# Fitting a nanobody to a strand, loop and helix of ThiS

How does a binder cover a surface where acids sit right beside greasy side chains? Hydrophobic groups gain from burial, but carboxylates and backbone groups pay for losing water unless they find new partners. That is the problem on this part of ThiS, a bacterial thiamine biosynthesis protein, where a strand runs through a loop into a helix.

The target sequence is: MKILLNGVEKSFDFDSITIKDLTTLISIDRETIVAELNGEIVASEEFGNVTIKDGDKLELIRFVGGG

The starting nanobody is: EVQLLESGGGLVQAGDSLRLSCAASGRDFYLLSVGWFRQAPGKEREFVAAISGIGGRTYYADSVKGRFTISRDNAKNTVYLQMNSLKPEDTAIYYCAARVSLGPDTRRRPDGYDYWGQGTQVTVSS

Predicted structure:
């Protein structure tokens, strides 16, 4: 699978993966990010239900408290 | 971290079958790609087979294609290598290895793997 992850092409050993499993794979705390898949916002509680496929554009945006 | 333990090796005659097991400890095994490599005396480790964590896609070295089958059981955190029609040239120490599936496709190369077992001996007599 190849996707655009935060604007950079990334390759993975599989053909599809949920957003939840992707965040586990790359060791990102799901509670600290907002996901946008192909222009649509995905809430963290839906990460286990939404699948990323070859060619998708995924933006993971870490939110930081004021400052 | 992931720890890997191979089992099922032994001494067999040419034409026999063996099944190797690679038991993994640690969480998130279902996300790891697992490969089997082998090393004969005086040779470098060579790729044998690999299976992806998600989707279960399999890859084989040309020398074993059609004779060996790799599979996984995620409920048991175990990968298997079924070796049929064994030949004396299959004699080697067999290692299982695991990789986190991000980056260049190095599934066929030992340096593409982050975790290694200690190996199990397979000896095939003529």
């Amino acid at each position: 699978m190849k996707i655009l992850l935060n604007g950079v092409e990334k390759s993975f050993d599989f053909d599809s993966i949920t957003i939840k499993d992707l965040t586990t794979l790359i060791s990102i705390d799901r509670e600290t990010i907002v996901a946008e898949l192909n222009g649509e916002i995905v809430a963290s509680e839906e990460f286990g239900n939404v699948t990323i496929k070859d060619g998708d554009k995924l933006e993971l945006i870490r939110f930081v408290g004021g400052g | 971290e992931v720890q890997l333990l191979e089992s099922g090796g032994g001494l067999v005659q040419a034409g026999d079958s063996l099944r190797l097991s690679c038991a993994a400890s640690g969480r998130d095994f279902y996300l790891l790609s697992v490969g089997w490599f082998r090393q004969a005396p005086g040779k470098e480790r060579e790729f044998v087979a690999a299976i992806s964590g998600i989707g279960g896609r399999t890859y084989y070295a040309d020398s074993v294609k059609g004779r060996f089958t790799i599979s996984r059981d995620n409920a048991k955190n175990t990968v298997y290598l079924q070796m049929n029609s064994l030949k004396p040239e299959d004699t080697a120490i067999y290692y299982c290895a695991a990789r986190v599936s991000l980056g260049p496709d190095t599934r066929r190369r030992p340096d593409g793997y982050d975790y290694w077992g200690q190996g199990t001996q397979v000896t095939v007599s003529s």

Numbering runs sequentially along each chain, not by an antibody scheme. Nothing here is measured: all structures and binding effects are computational predictions. The starting design, our first running best, cannot be placed on the target with confidence. Every edit is to the binder.

## R57A+R99Y

What does R57A+R99Y do to binding? It is predicted to weaken it. The edits remove arginines from CDR2 and CDR3. Losing positive charge could hurt near an acidic surface, but neither design docks reliably, so that is conjecture.

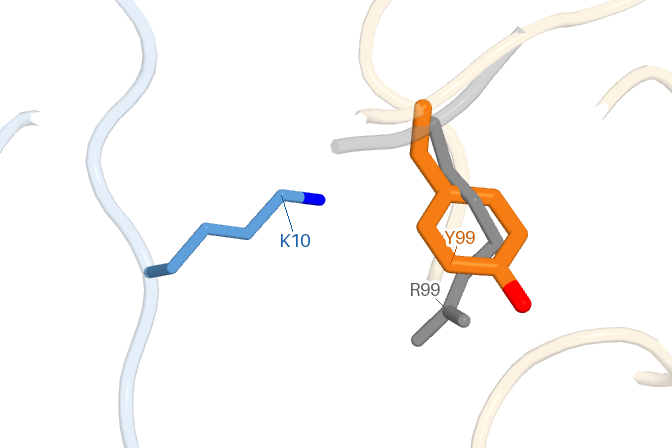
R99Y near target Lys10, with the old binder laid onto the new pose; in close-ups the old side chain is gray, the new one orange and target residues blue. Here and below, any dashes link polar atoms that lie close in one sampled model; some don't hold up in repeat predictions, and the text doesn't count them.

## I54V+G103L

Briefly: I54V+G103L and predicted binding? The pair impairs it. One edit shortens a CDR2 side chain and the other adds bulk to CDR3. The placement stays uncertain, leaving no contacts to explain the decline.

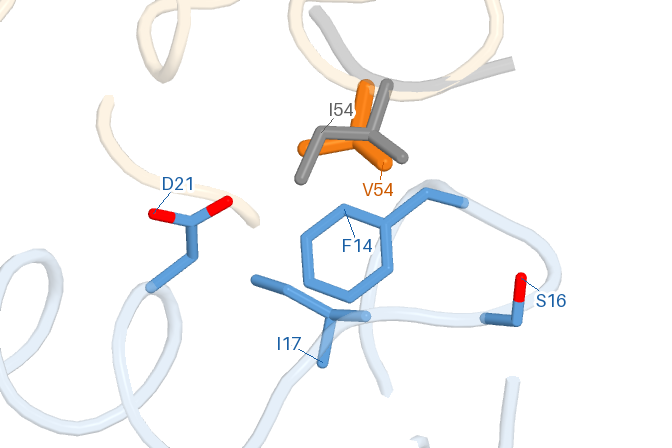
I54V with target Phe14, Ser16, Ile17 and Asp21.

## S33R+S52R+L102F

Does S33R+S52R+L102F favour or disfavour binding? It disfavours binding in the model. Arginines in CDR1 and CDR2, with an aromatic ring in CDR3, still yield no dependable pose. Adding positive charge is apparently no general recipe.

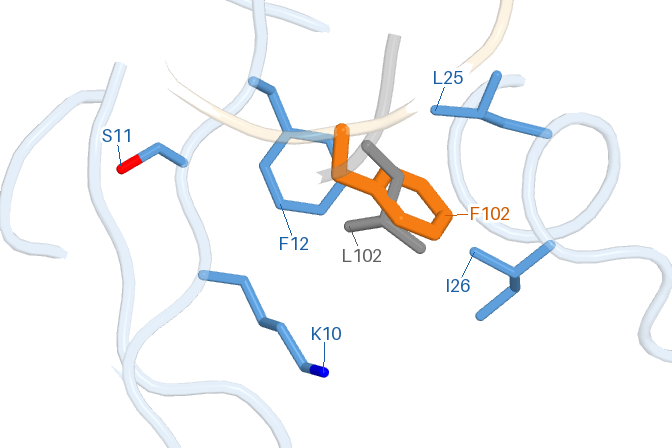
L102F with target Lys10, Ser11, Phe12, Leu25 and Ile26.

## R99T+S101Y+R107T

Does the R99T+S101Y+R107T variant retain less affinity than the running best? Yes, it is expected to retain less. CDR3 loses two charges and gains a ring, but without a settled pose we cannot say which matters.

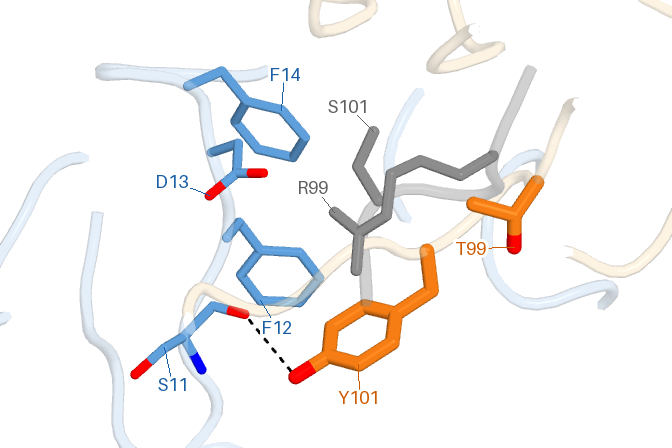
S101Y and R99T with target Ser11, Phe12, Asp13 and Phe14.

## G103D

Which binds more tightly, the G103D variant or the running best? The running best, by prediction. Aspartate adds charge to CDR3 and restricts a backbone that glycine leaves flexible. The docking is again too uncertain to supply a reason.

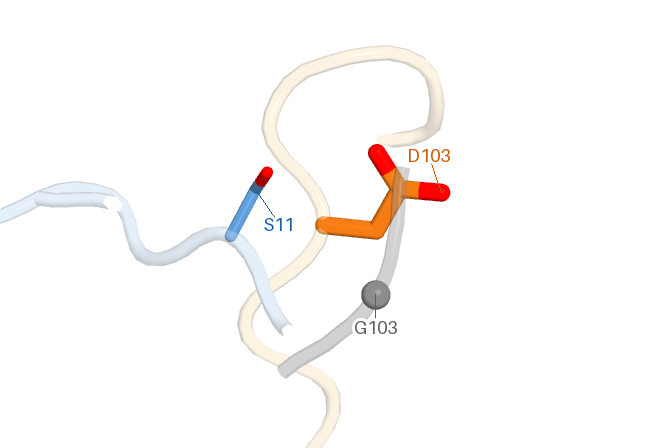
G103D with target Ser11.

## V100R

Were the binder to carry V100R, how would it fare? It is predicted to bind far better, and it becomes the running best. A credible pose now appears, with Arg100 of CDR3 lying against Leu25 in the target helix. Arginine's long hydrocarbon stem can cover a leucine while its charged tip stays in polar surroundings. That reach may be what valine lacks.

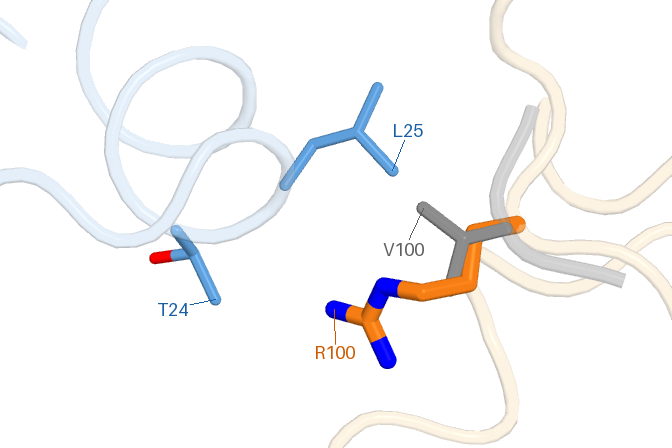
V100R with target Thr24 and Leu25.

## Y30L+S101L

What does Y30L+S101L do to binding? It sharply weakens predicted binding. In the running best, Tyr30 of CDR1 rests against target Asp21 and hydrogen bonds to it. Ser101 of CDR3 touches target Asp13 and Phe14 and pairs its backbone with that of Asp13. With both leucines, the pose becomes unreliable. Leucine cannot replace tyrosine's hydroxyl, though crowding at 101 could also contribute.

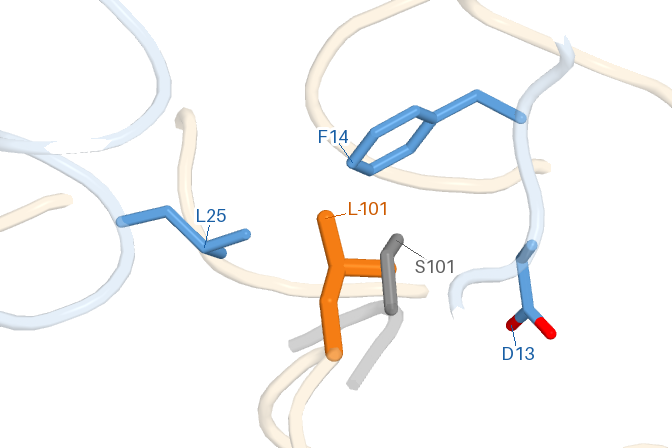
S101L with target Asp13, Phe14 and Leu25.

## L31Y+G103N

Briefly: L31Y+G103N and predicted binding? The pair badly impairs it, and no trustworthy pose remains. Before the edits, Leu31 of CDR1 nestles against target Asp21, Thr24 and Leu25, while Gly103 makes a backbone hydrogen bond with target Ser11. The variant may bury a hydroxyl awkwardly or disturb that backbone pairing.

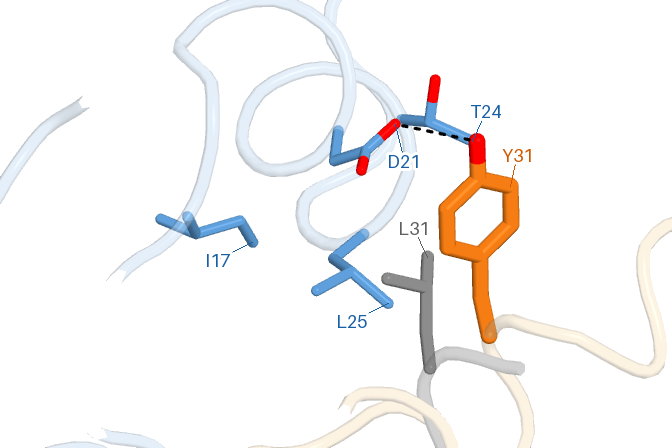
L31Y with target Ile17, Asp21, Thr24 and Leu25.

## Y30F+L102V+G103I

Does Y30F+L102V+G103I favour or disfavour binding? It strongly disfavours it in the model, and the docking turns uncertain. Phenylalanine lacks the hydroxyl that Tyr30 offers target Asp21. Valine shortens the side chain that meets target Phe12, and isoleucine adds bulk opposite target Ser11. Any of these could be responsible.

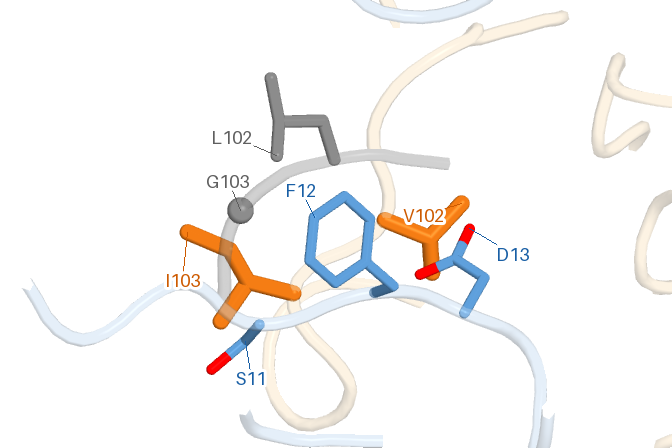
L102V and G103I with target Ser11, Phe12 and Asp13, the variant laid onto the earlier design's pose.

## S33T+P104T

Does the S33T+P104T variant retain less affinity than the running best? Yes, its computed affinity is lower. In CDR1, Thr33 keeps serine's hydrogen bond to target Asp13 and presses closer to it. In CDR3, Thr104 lies against target Ser11 and Phe12, where proline only grazes Ser11. Binder Tyr59 gains a hydrogen bond to the Asp13 backbone as binder Arg107 loses one. These contacts do not explain the decline, although losing proline's rigidity might.

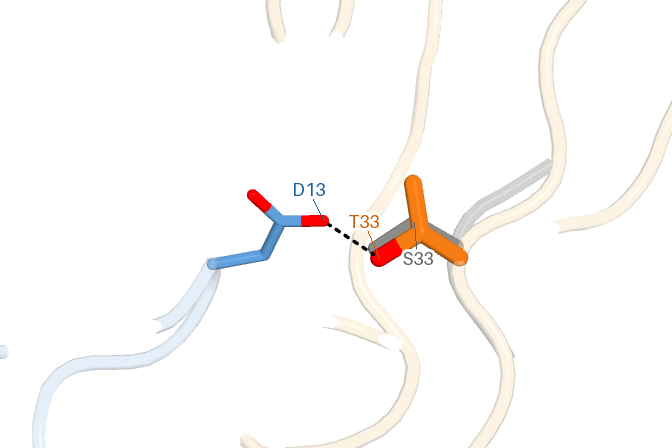
S33T with target Asp13.

## Y30G

Which binds more tightly, the Y30G variant or the running best? The running best, by a wide predicted margin. Glycine removes both the ring and the hydroxyl that meet target Asp21, and the pose is no longer dependable. This lone edit suggests that Tyr30 is an anchor, consistent with the leucine and phenylalanine variants, though it does not separate ring from hydroxyl.

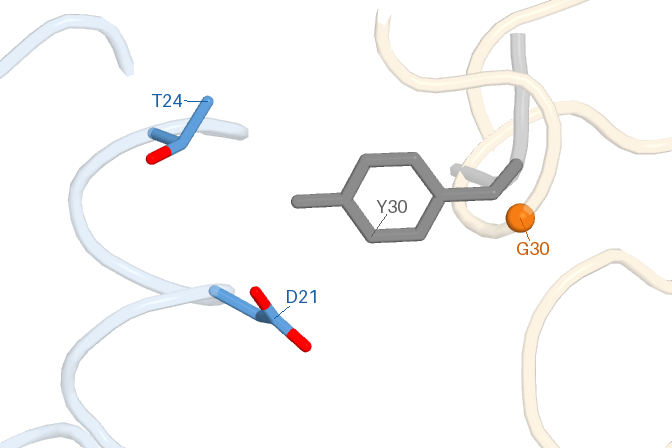
Y30G with target Asp21 and Thr24.

## S101P+L102I

Were the binder to carry S101P+L102I, how would it fare? It is expected to bind better, and both edits are carried forward. Pro101 keeps the backbone hydrogen bond with target Asp13 and the contacts with Asp13 and Phe14, and also reaches Leu25. Ile102 keeps target Phe12 and likewise adds Leu25. The pair plausibly fills the hydrophobic patch better, and proline may stiffen CDR3, but neither edit can claim the gain alone.

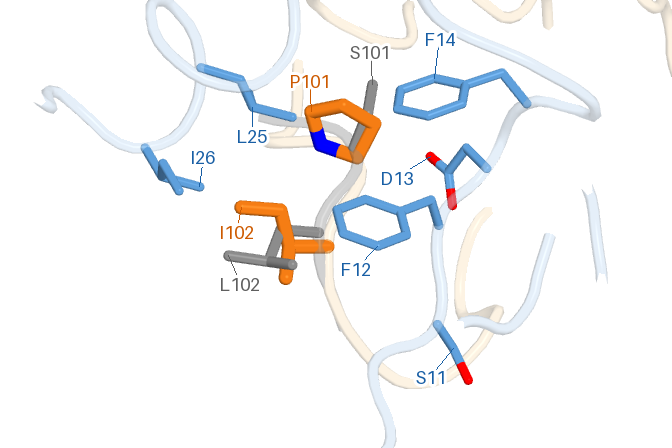
S101P and L102I with target Ser11, Phe12, Asp13, Phe14, Leu25 and Ile26.

## G103D

What does G103D do to binding in this background? It greatly weakens predicted binding. Glycine's backbone hydrogen bond with target Ser11 disappears, and aspartate only brushes that residue. Binder Ser33 loses its bond to target Asp13, and Ile102 leaves target Leu25.

There are compensations: binder Arg100 settles against Leu25, Pro104 meets target Ser11 and Phe12, and binder Asp105 no longer sits near the like charge of Asp13. The lost hydrogen bonds seem to outweigh them.

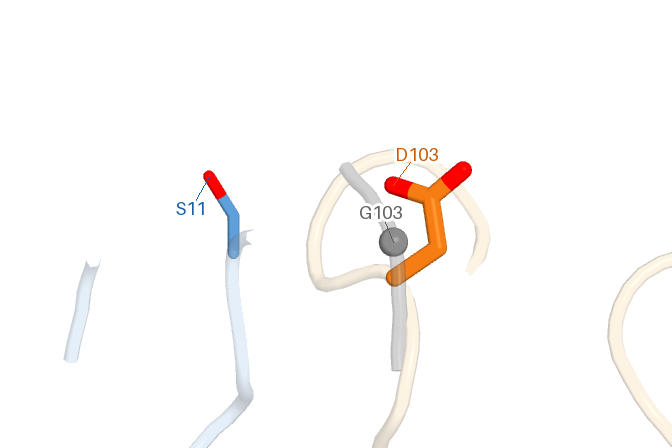
G103D with target Ser11.

## D28N+L31F+R107I

Briefly: D28N+L31F+R107I and predicted binding? The set improves it, and all three edits join the running best. In CDR1, Asn28 gives up aspartate's contact with target Thr24, while Phe31 covers the same helix residues as leucine: Asp21, Thr24 and Leu25. In CDR3, Ile107 still touches target Asp13 but forfeits arginine's salt bridge and hydrogen bond there.

Elsewhere, binder Ser52 meets target Phe14, Arg57 meets Asp15, and Tyr59 bonds to the Asp13 backbone. Ile102 loses Leu25, and binder Asp105 is no longer close to Asp13. Closer CDR2 contact and less repulsion may repay the lost salt bridge, though the credit cannot be divided among the edits.

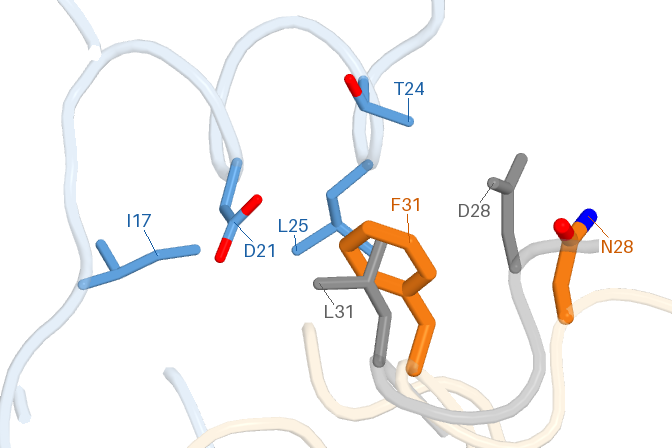
L31F and D28N with target Ile17, Asp21, Thr24 and Leu25.

## S33L+G53E

Does S33L+G53E favour or disfavour binding? The prediction is strongly unfavourable, with no convincing pose. Leucine cannot make Ser33's hydrogen bond to target Asp13. Gly53 of CDR2 just skims target Phe14, so glutamate would bring bulk and negative charge toward a ring flanked by aspartates. Either change could unseat the binder.

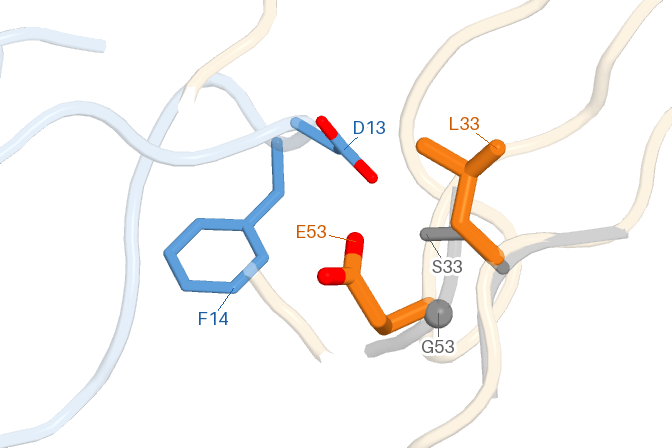
G53E and S33L with target Asp13 and Phe14, the variant laid onto the earlier design's pose.

## G103D

Does the G103D variant now retain less affinity than the running best? No, it is predicted to retain about the same, and the edit is not adopted. Asp103 keeps the backbone hydrogen bond with target Ser11, and binder Pro104 gains contact with Ser11 and Phe12. The cost of aspartate thus depends on the background, perhaps through whether that backbone pairing survives.

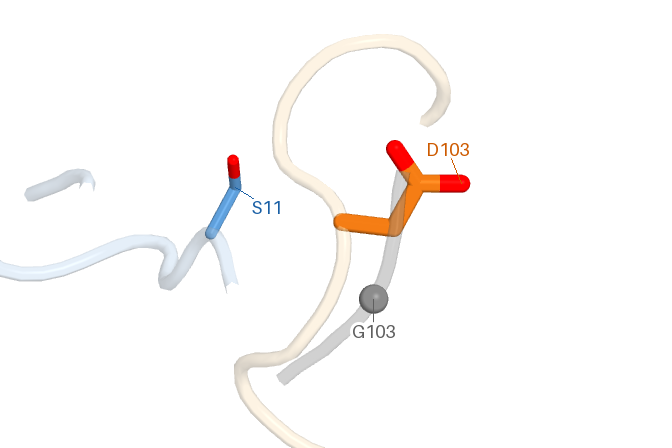
G103D with target Ser11.

## What this target wants

The overall best carries D28N+L31F+V100R+S101P+L102I+R107I. It is predicted to bind far better than the start, with moderate confidence in its modelled interface.

Its sequence is: EVQLLESGGGLVQAGDSLRLSCAASGRNFYFLSVGWFRQAPGKEREFVAAISGIGGRTYYADSVKGRFTISRDNAKNTVYLQMNSLKPEDTAIYYCAARRPIGPDTIRRPDGYDYWGQGTQVTVSS

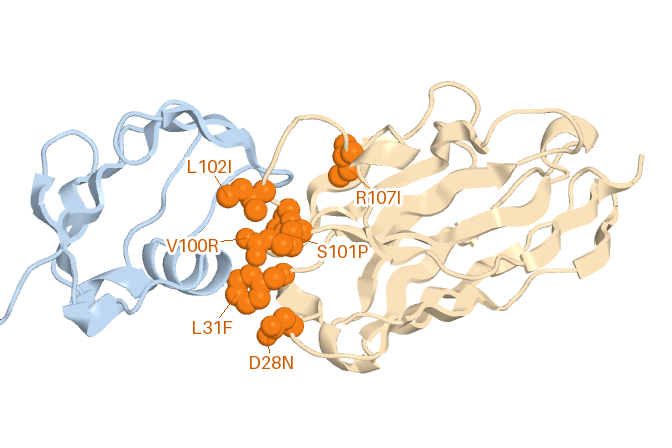
The final complex, with the target pale blue, the binder pale orange and side chains that differ from the start as orange spheres.

At the target helix, the predictions favour binder Tyr30 bonding to Asp21, a hydrophobic residue such as Phe31 over Thr24 and Leu25, and Arg100, which in the final model hydrogen bonds to the Leu25 backbone. Along the strand and loop, they favour backbone pairing from binder positions 101 and 103 to target Asp13 and Ser11. Compact hydrophobic side chains suit the patch there, with Pro101 against Phe14 and Leu25, and Ile102 against Phe12.

The target's acids are best met by well-placed partners. Asp13 takes a hydrogen bond from binder Ser33, a salt bridge from Arg99 and a backbone bond from Tyr59, with Ile107 alongside. Asp15 pairs with binder Arg57, while binder Ser52 and Ile54 help cover target Phe14, and Ile54 also reaches Ile17.

The predictions argue against removing Tyr30 or disturbing the backbone pairing at 103, where no replacement improves on glycine. Large side chains at 33 and 53, and the loss of Arg99, also look risky, though that evidence comes only from combined edits.